The target is an ATPase AAA-type core domain-containing protein from *Dysgonomonas* sp., and the binder is a nanobody, a single antibody domain that makes most of its contacts through three loops, CDR1 to CDR3. The site poses a mixed chemical problem. Its helices offer greasy and aromatic side chains (Tyr7, Tyr9, Tyr41, Ile48, Phe52), while its loops offer polar ones (His12, Asn21, Asn55, Gln56) interspersed with Leu20, Leu54 and Pro57. A binder has to bury the first group without leaving the second short of hydrogen-bonding partners. Structures and outcomes alike are computed by a prediction model; no experiment has confirmed them.

Target sequence: MVIEQLYYYATHNPSFAGDLNKGILLQGKYGCGKTILLETYSLLHNHIVKKFCLNQPLLLFIKSVELQEQIIRQSVKMFVQRPLIIDEFGREPKTAQDYGNINRPISELLSLRSDAGTLTHGTTNFILDTLSSEEFYGRMIGYRLKAMFNFITLQGESRRH

Starting nanobody: QVQLVESGGGLVQAGDSLRLSCAASGRTFSVYTMGWFRQAPGKERERVASINRGGDYTDYADSVKGRFTISRDNAKRTLYLQMNTLKPEDTAVYYCAAINLLGSVYWGQGTQVTVSS

Structure prediction before any mutation:
Amino acid sequence: MVIEQLYYYATHNPSFAGDLNKGILLQGKYGCGKTILLETYSLLHNHIVKKFCLNQPLLLFIKSVELQEQIIRQSVKMFVQRPLIIDEFGREPKTAQDYGNINRPISELLSLRSDAGTLTHGTTNFILDTLSSEEFYGRMIGYRLKAMFNFITLQGESRRH
Amino acid sequence: QVQLVESGGGLVQAGDSLRLSCAASGRTFSVYTMGWFRQAPGKERERVASINRGGDYTDYADSVKGRFTISRDNAKRTLYLQMNTLKPEDTAVYYCAAINLLGSVYWGQGTQVTVSS
């Protein structure tokens, strides 16, 4: 089911239910394995890059909080063109102070990456309606998320003992 | 599955140029890493050139650097190899390859390139 779809995605199989040209956004509860699945995907991707495309930037796996800090420190430009997996969408502070200005680093990045068509993947604990709310990314970024991603919900069952 | 058909091979003289084409069937061409490989008689198949899905990163075997250029047109589902300054050592069957993220390779049937002295 979800694993089969991710296998189809990795093998570029047209049986994949979504759009192979879009990234993957894994949605689900904490501890359902989203992070491990996309970490594994990044290793597979980077193996092929290292083997066949030596000068290509590797797929960067980074938490949304850390990415926001890196954007503030360096600039959003550094992250528009490289392939990314953004772990834990929505967990970062939505605004950041930048020398007397309020800005929204992750929202700005998502908008720029959507316009550029840059390969982007991610995980989130939030549903799209929540991510699209004014407290999160807002409606306009919500539309961009729809355009950027195949949304896959991971329905892991947590069992104790 | 992607299906690949090479064309453009032939018999040429040393110093000549050839342009190989690889036509792909199926809508998934644009997501594959692509490559050209070659196999001379009695030798193992070797990578000649490779190109990422976006076409903006390429890599070449040392023996062809500066002489060969790989490119792709995703709208036409076509991979190209421009081969300049051909040498007798370039004589081989040339194969188009589509490579997925698990490392599986889908091969074309090949096109013969023969370079005489």

Residues are numbered sequentially along each chain. In the starting design, CDR1 lies over His12, Leu20 and Asn21 of the target, CDR2 over the loop from Leu54 to Pro57, and CDR3 against the helices. This design is the first parent.

## Y57R in CDR2

Y57R puts arginine in place of a CDR2 tyrosine, and the design is predicted to bind worse than the parent. Tyr57 lies against the target's Asn55, Gln56 and Pro57; Arg57 keeps only Pro57. Nearby, the binder's Ser50 loses its hydrogen bond to the backbone of Phe52, although Thr58 gains a backbone one to Asn55. A likely reason is that a charged, flexible chain covers this loop less well than a flat ring. Tyr57 stays.

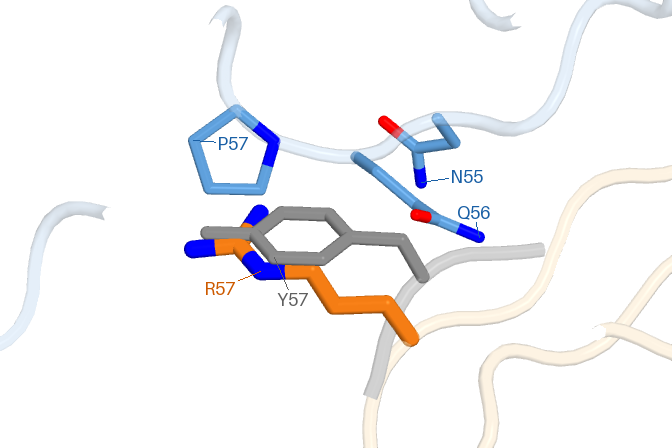
Y57R, with the old side chain in gray, the new one in orange and target residues Asn55, Gln56 and Pro57 in blue. In every panel, a dashed line is a polar contact in that particular model; only those that persist from model to model count as bonds in the text.

## Y57F/I99F in CDR2 and CDR3

Y57F/I99F removes a hydroxyl in CDR2 and places an aromatic ring in CDR3. The model expects this design to bind better than the parent. Phe57 still covers Gln56 and Pro57, and its backbone now hydrogen-bonds to Gln56. Ile99 touches only Phe52, whereas Phe99 reaches Ile48, Phe52 and Leu54, a greasy patch that plausibly suits a larger nonpolar ring. Since the two changes arrive together, neither can be credited alone. Both are carried forward in the new parent.

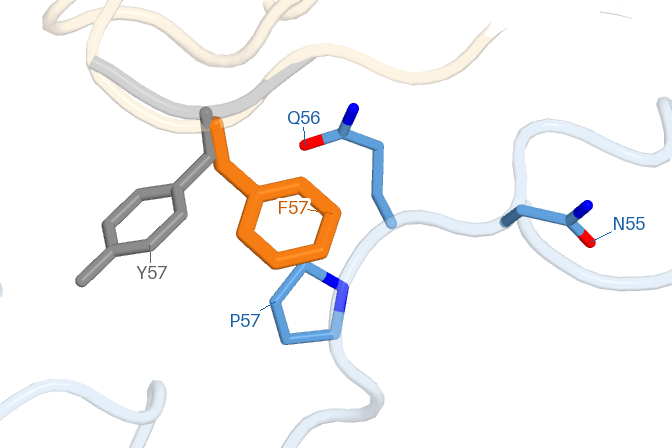
Y57F beside target residues Asn55, Gln56 and Pro57, with the old binder laid onto the new pose.

## F99I/N100A in CDR3

F99I/N100A returns isoleucine to position 99 and trims Asn100 to alanine; the design is much less likely to bind, by the model. In the parent, Phe99 fills the patch formed by Ile48, Phe52 and Leu54, while Asn100 sits against Thr11 and His12. The model finds no placement of the variant that it trusts, so there are no new contacts to compare. The pair may fail through lost nonpolar and polar surface together, but the shares are unknown. The parent is unchanged.

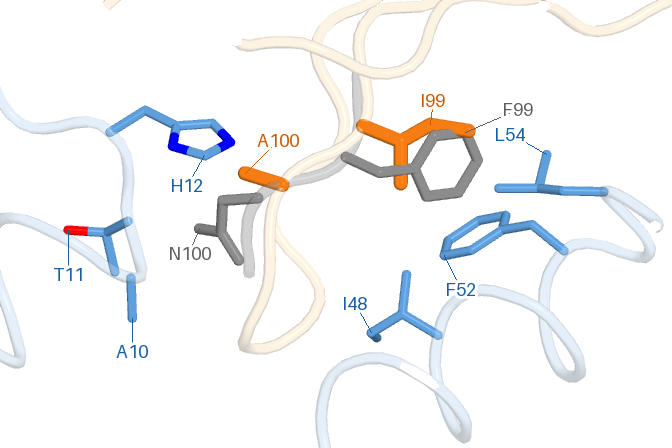
F99I and N100A near target residues Ala10, Thr11, His12, Ile48, Phe52 and Leu54.

## S50G/N52F/L101F in CDR2 and CDR3

S50G/N52F/L101F strips the side chain from Ser50 and introduces two phenylalanines, and it is expected to hurt binding badly. The parent's Ser50 hydrogen-bonds to Gln56 and to the backbone of Leu54, Asn52 lies only near Gln56, and Leu101 nestles among Tyr9, Ala10, His12 and Tyr41. Glycine cannot supply the serine's side-chain hydrogen bonds, which may contribute. With no reliable pose and three simultaneous changes, the loss cannot be divided among them. All three are dropped.

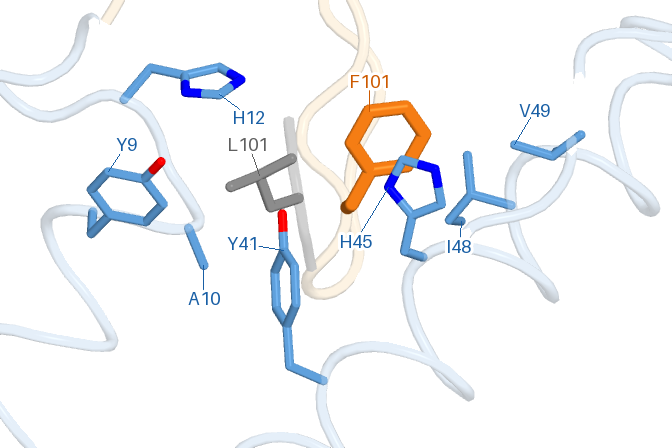
L101F near target residues Tyr9, Ala10, His12, Tyr41, His45, Ile48 and Val49.

## T28N/S50A/L102H across the three loops

With T28N/S50A/L102H, one residue changes in each CDR, and the prediction is far worse than for the parent. Asn28 loses Thr28's hydrogen bond to the backbone of His12 and its contact with Pro14. Ala50 still touches Leu54 but has no hydroxyl to hydrogen-bond there or to Gln56. His102 trades Leu102's contacts with Tyr7 and Thr11 for Tyr41 and a hydrogen bond to the backbone of Ala10. Lost hydroxyls and a more polar CDR3 tip are plausible causes, though not separable ones. The parent stands.

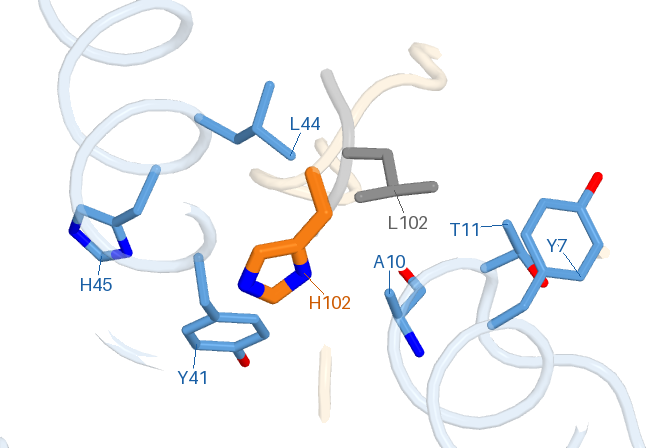
L102H near target residues Tyr7, Ala10, Thr11, Tyr41, Leu44 and His45.

## S50K in CDR2

S50K tests position 50 alone, replacing the small serine with lysine. Predicted binding falls sharply relative to the parent. Ser50 contacts Leu54 and Gln56 and hydrogen-bonds to both, to Leu54 through that residue's backbone. For Lys50 the model offers no dependable pose. The inference is that a long, positively charged chain does not fit where a small hydroxyl does. Ser50 is kept.

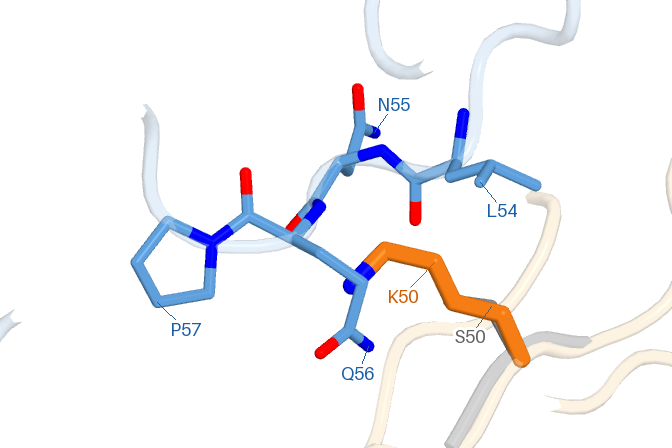
S50K near target residues Leu54, Asn55, Gln56 and Pro57, with the variant laid onto the parent's pose.

## V31T in CDR1

V31T exchanges valine for threonine, similar in size but carrying a hydroxyl, and the design is predicted to bind better than the parent. Val31 makes only nonpolar contact with His12 and Leu20. Thr31 keeps Leu20 and hydrogen-bonds to His12 through both its side chain and its backbone. A small side chain that is part polar and part greasy plausibly suits a histidine beside a leucine. There are minor shifts in CDR3: Leu101 exchanges His12 for His45, and Leu102 leaves Ala10. Thr31 joins Phe57 and Phe99 in the new parent.

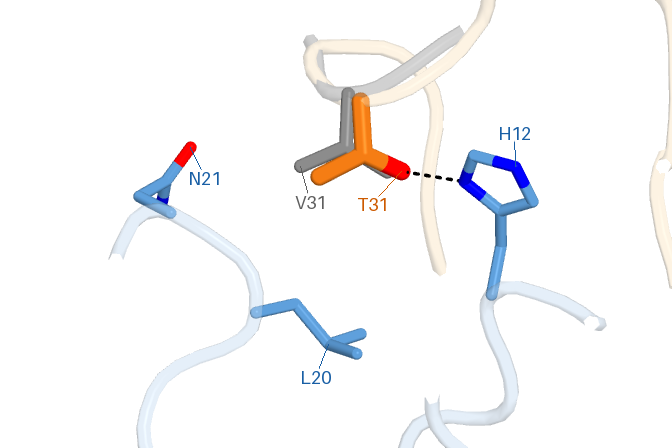
V31T near target residues His12, Leu20 and Asn21.

## L101G in CDR3

L101G removes the whole side chain at position 101; the model ranks the design worse than the parent. Leu101 rests against the target's Ala10, Tyr41 and His45. Gly101 retains only the backbone, which pairs with that of Ala10, and neighboring Leu102 picks up a contact with Ala10. These gains do not make up the difference, probably because the nonpolar side chain itself is missing from the helix surface. Leu101 remains.

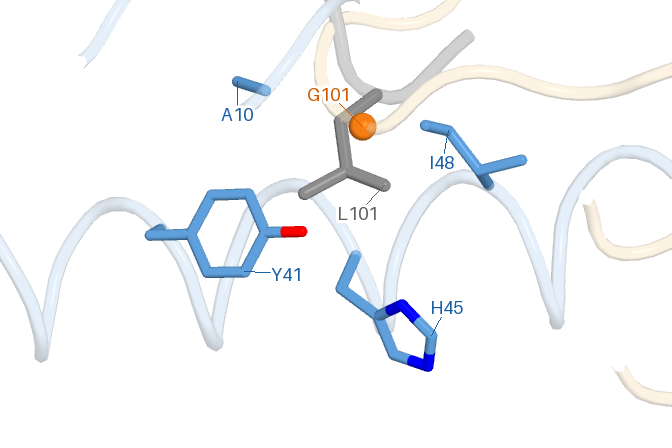
L101G near target residues Ala10, Tyr41, His45 and Ile48.

## T33I/D59T/N100S across the three loops

T33I/D59T/N100S makes position 33 greasier, takes a negative charge from position 59 and shortens position 100. The design is more likely to bind than the parent, by the model. Ile33 sits loosely near His45, Leu54 and Gln56. Thr59 gives up Asp59's hydrogen bond to Asn55 for one to the backbone of Leu54, still touching Asn55. Ser100 lies near Ala10 and His12 where Asn100 met Thr11. Phe37 now reaches Phe52, while Asn52 loses a backbone hydrogen bond to Gln56. The contacts do not show which substitution matters most. All three are carried forward.

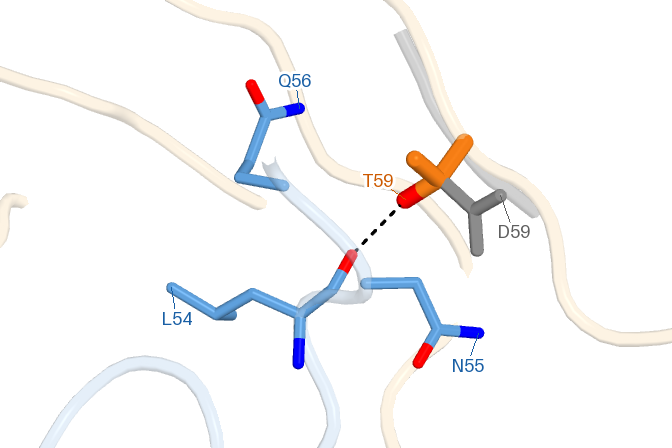
D59T near target residues Leu54, Asn55 and Gln56.

## F99I in CDR3

F99I changes position 99 by itself, and the design is predicted to bind worse than the parent. Phe99 spans Ile48, Phe52 and Leu54; Ile99 holds only Leu54. Two contacts elsewhere also go, Thr28 with Leu20 and Phe37 with Leu54. The likeliest reading is that isoleucine is too small to cover the whole nonpolar patch. This supports the phenylalanine in its own right, at least in this parent, which is retained.

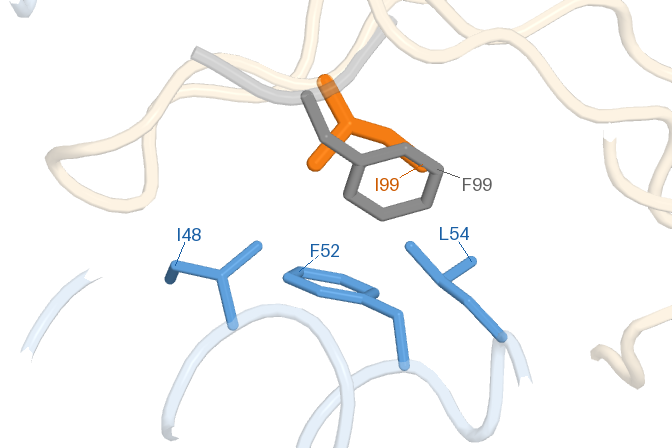
F99I near target residues Ile48, Phe52 and Leu54.

## F99S/L101T in CDR3

F99S/L101T makes two greasy CDR3 positions small and polar, and a large loss is predicted. In the parent, Phe99 covers Ile48, Phe52 and Leu54, while Leu101 touches Tyr9, Ala10 and Tyr41 and its backbone hydrogen-bonds to Ala10 and His12. The model settles on no trustworthy pose for the variant. Small polar side chains probably make poor partners for this nonpolar helix surface, though the pair cannot be split. Neither change is adopted.

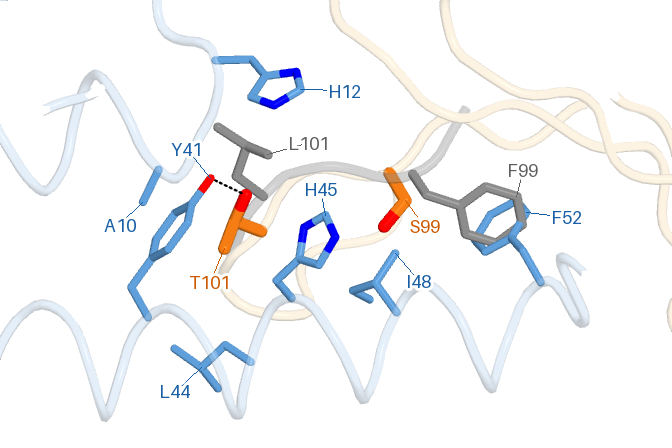
L101T and F99S near target residues Ala10, His12, Tyr41, Leu44, His45, Ile48 and Phe52.

## Y32W in CDR1

Y32W swaps one aromatic residue for a bulkier one, and the design is much less likely to bind than the parent, by the model. Tyr32 rests on His12, whereas Trp32 turns to His45 and Leu119. Ile33 gains contacts with Leu54 and Gln56, but Thr31 loses both its hydrogen bond to His12 and its contact with Leu20, and Arg53 loses Leu119. The larger ring may simply not fit without disturbing its neighbors. Tyr32 is kept.

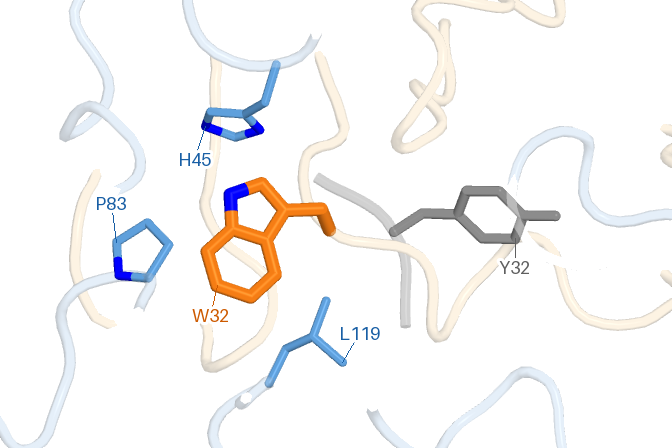
Y32W near target residues His45, Pro83 and Leu119, with the old binder laid onto the new pose.

## S30V/F57M/L101F across the three loops

S30V/F57M/L101F alters one residue in each loop and is expected to hurt binding greatly. Val30 cannot make Ser30's side-chain hydrogen bond to Asn21. Met57 keeps the backbone hydrogen bond to Gln56 but touches only Pro57. Phe101 meets Tyr41 and His45, giving up Tyr9, Ala10 and Leu101's backbone hydrogen bonds. Ser100 does gain a hydrogen bond to the backbone of Ala10. Loss of polar pairing is a reasonable suspicion, but the three effects stay entangled. The parent is unchanged.

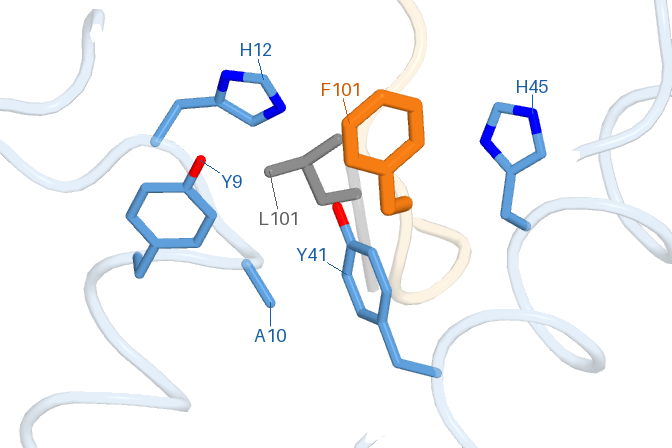
L101F near target residues Tyr9, Ala10, His12, Tyr41 and His45.

## S100L in CDR3

S100L replaces a small polar residue with a large greasy one; the result is a worse prediction than the parent's. Ser100 merely approaches Ala10 and His12. Leu100 presses against Thr11 and His12, and Thr31 also gains contact with His12, but Leu102 lets go of Ala10. More local contact therefore does not bring better predicted binding, perhaps because the bulk crowds the neighboring leucine. Ser100 stays.

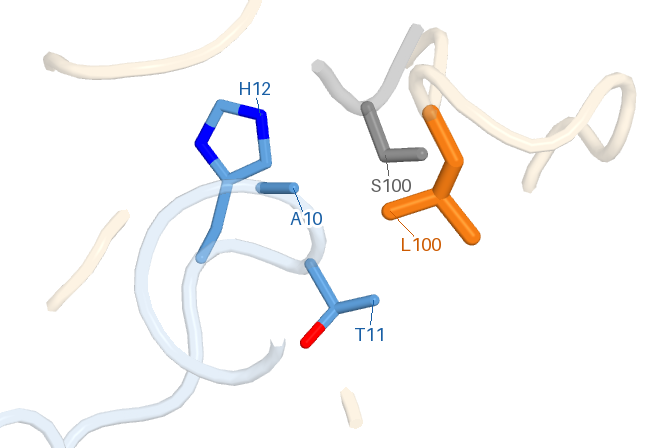
S100L near target residues Ala10, Thr11 and His12.

## S50T/I51H/L102N in CDR2 and CDR3

S50T/I51H/L102N combines two CDR2 changes with one in CDR3, and the model places it far below the parent. Thr50 reproduces Ser50's contacts, including its hydrogen bonds, and His51, like Ile51, is only near Gln56. The clearer change is at Asn102, which keeps Thr11 but loses Tyr7, Ala10 and a backbone pairing with Ala10. Phe37 also leaves Phe52 and Leu54. A polar amide in a nonpolar pocket is a plausible contributor, but the trio is not resolved. None is carried forward.

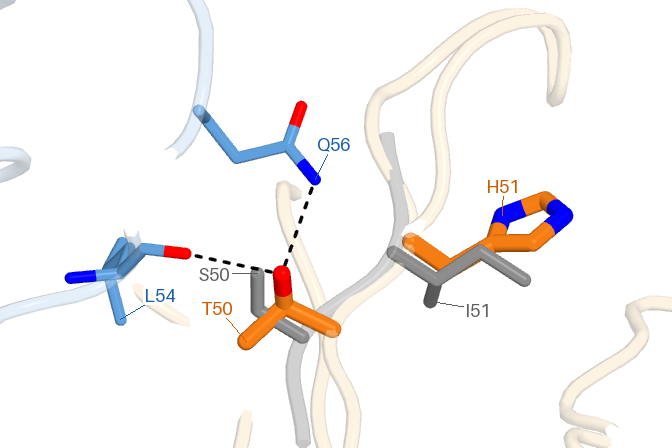
S50T and I51H near target residues Leu54 and Gln56.

## R53Y/L102R in CDR2 and CDR3

R53Y/L102R moves a positive charge out of CDR2 and puts one into CDR3. The design is predicted to bind much worse than the parent. Yet new contacts abound: Tyr53 hydrogen-bonds to the backbone of Gln81, and Arg102 hydrogen-bonds to Tyr9, His12 and the backbone of Leu20. Against these, Ser30 loses its hydrogen bond to Asn21, Thr31 loses Leu20, and Leu101 loses Ala10. The contact lists alone do not explain so large a drop; burying arginine's charge may carry a cost. Arg53 and Leu102 remain.

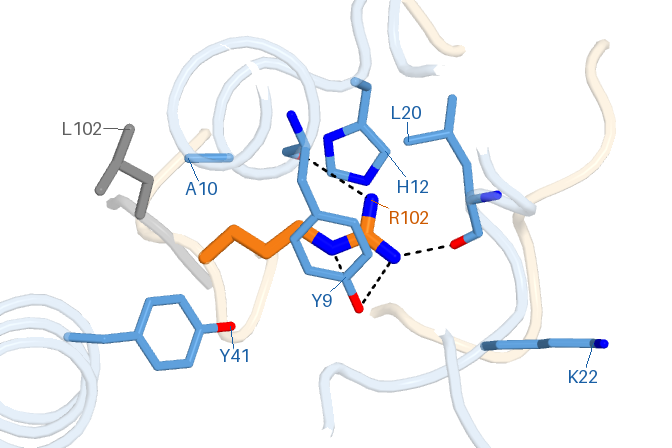
L102R near target residues Tyr9, Ala10, His12, Leu20, Lys22 and Tyr41, with the old binder laid onto the new pose.

## T31Y in CDR1

T31Y enlarges the CDR1 threonine to tyrosine, and predicted binding is far worse than the parent's. Thr31 hydrogen-bonds to His12 and touches Leu20; Tyr31 still lies against His12 but makes neither of those interactions. Around it, Thr28 loses Leu20, Ser30 loses its hydrogen bond to Asn21, and Arg53 loses Leu119. Tyrosine also has a hydroxyl, so size is the likelier problem. Thr31 is kept.

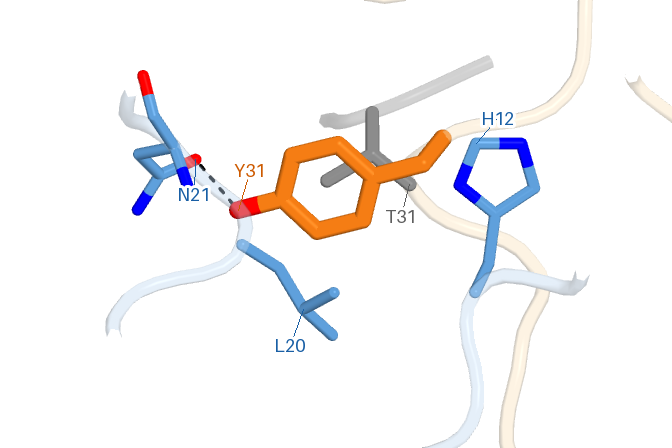
T31Y near target residues His12, Leu20 and Asn21.

## What this target wants from a binder

The best design is the parent that emerged from T33I/D59T/N100S. It carries V31T, T33I, Y57F, D59T, I99F and N100S relative to the start, and is predicted to bind far better.

Final nanobody: QVQLVESGGGLVQAGDSLRLSCAASGRTFSTYIMGWFRQAPGKERERVASINRGGDFTTYADSVKGRFTISRDNAKRTLYLQMNTLKPEDTAVYYCAAFSLLGSVYWGQGTQVTVSS

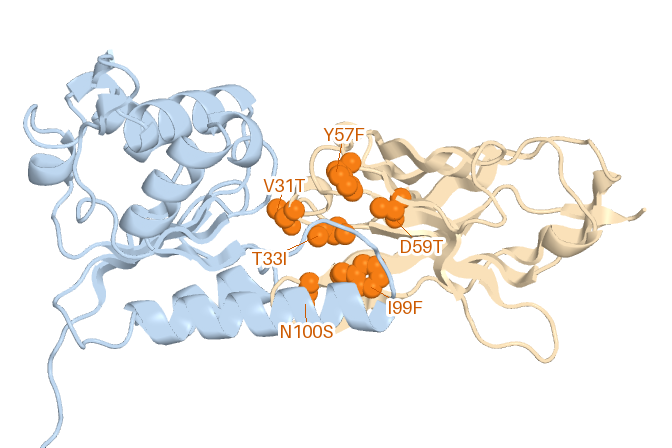
The whole final complex, with the target in pale blue, the binder in pale orange and side chains that differ from the start as orange spheres.

The predictions favor a greasy CDR3 against the target's helices. Position 99 wants a large aromatic side chain over Ile48, Phe52 and Leu54: phenylalanine beats isoleucine when tested alone. Position 101 wants leucine, since glycine alone is worse, and phenylalanine and threonine appear only in combinations that fail. Leucine at 102, set among Tyr7, Ala10 and Thr11, also looks important, but its histidine, asparagine and arginine replacements all came with other changes. Between these side chains, position 100 favors small serine over bulky leucine.

Around the target's loops, the predictions favor small hydroxyl side chains. Threonine at 31 suits His12 and Leu20 better than valine or tyrosine does. Serine at 50 serves Leu54 and Gln56, and lysine there is strongly disfavored. Serine at 30, bonded to Asn21, and threonine at 59, bonded to the backbone of Leu54, fit the same pattern, though neither position was tested alone. Tyrosine at 32 is preferred to tryptophan. At 57 an aromatic ring over Gln56 and Pro57 looks right: arginine is worse, while the advantage of phenylalanine over tyrosine was never isolated.

What to avoid, then, is charge or extra bulk in the tight positions and polar replacements in the greasy ones. Nor should new contacts be trusted by themselves: leucine at 100 and the R53Y/L102R pair both gain some, and both are predicted to bind worse.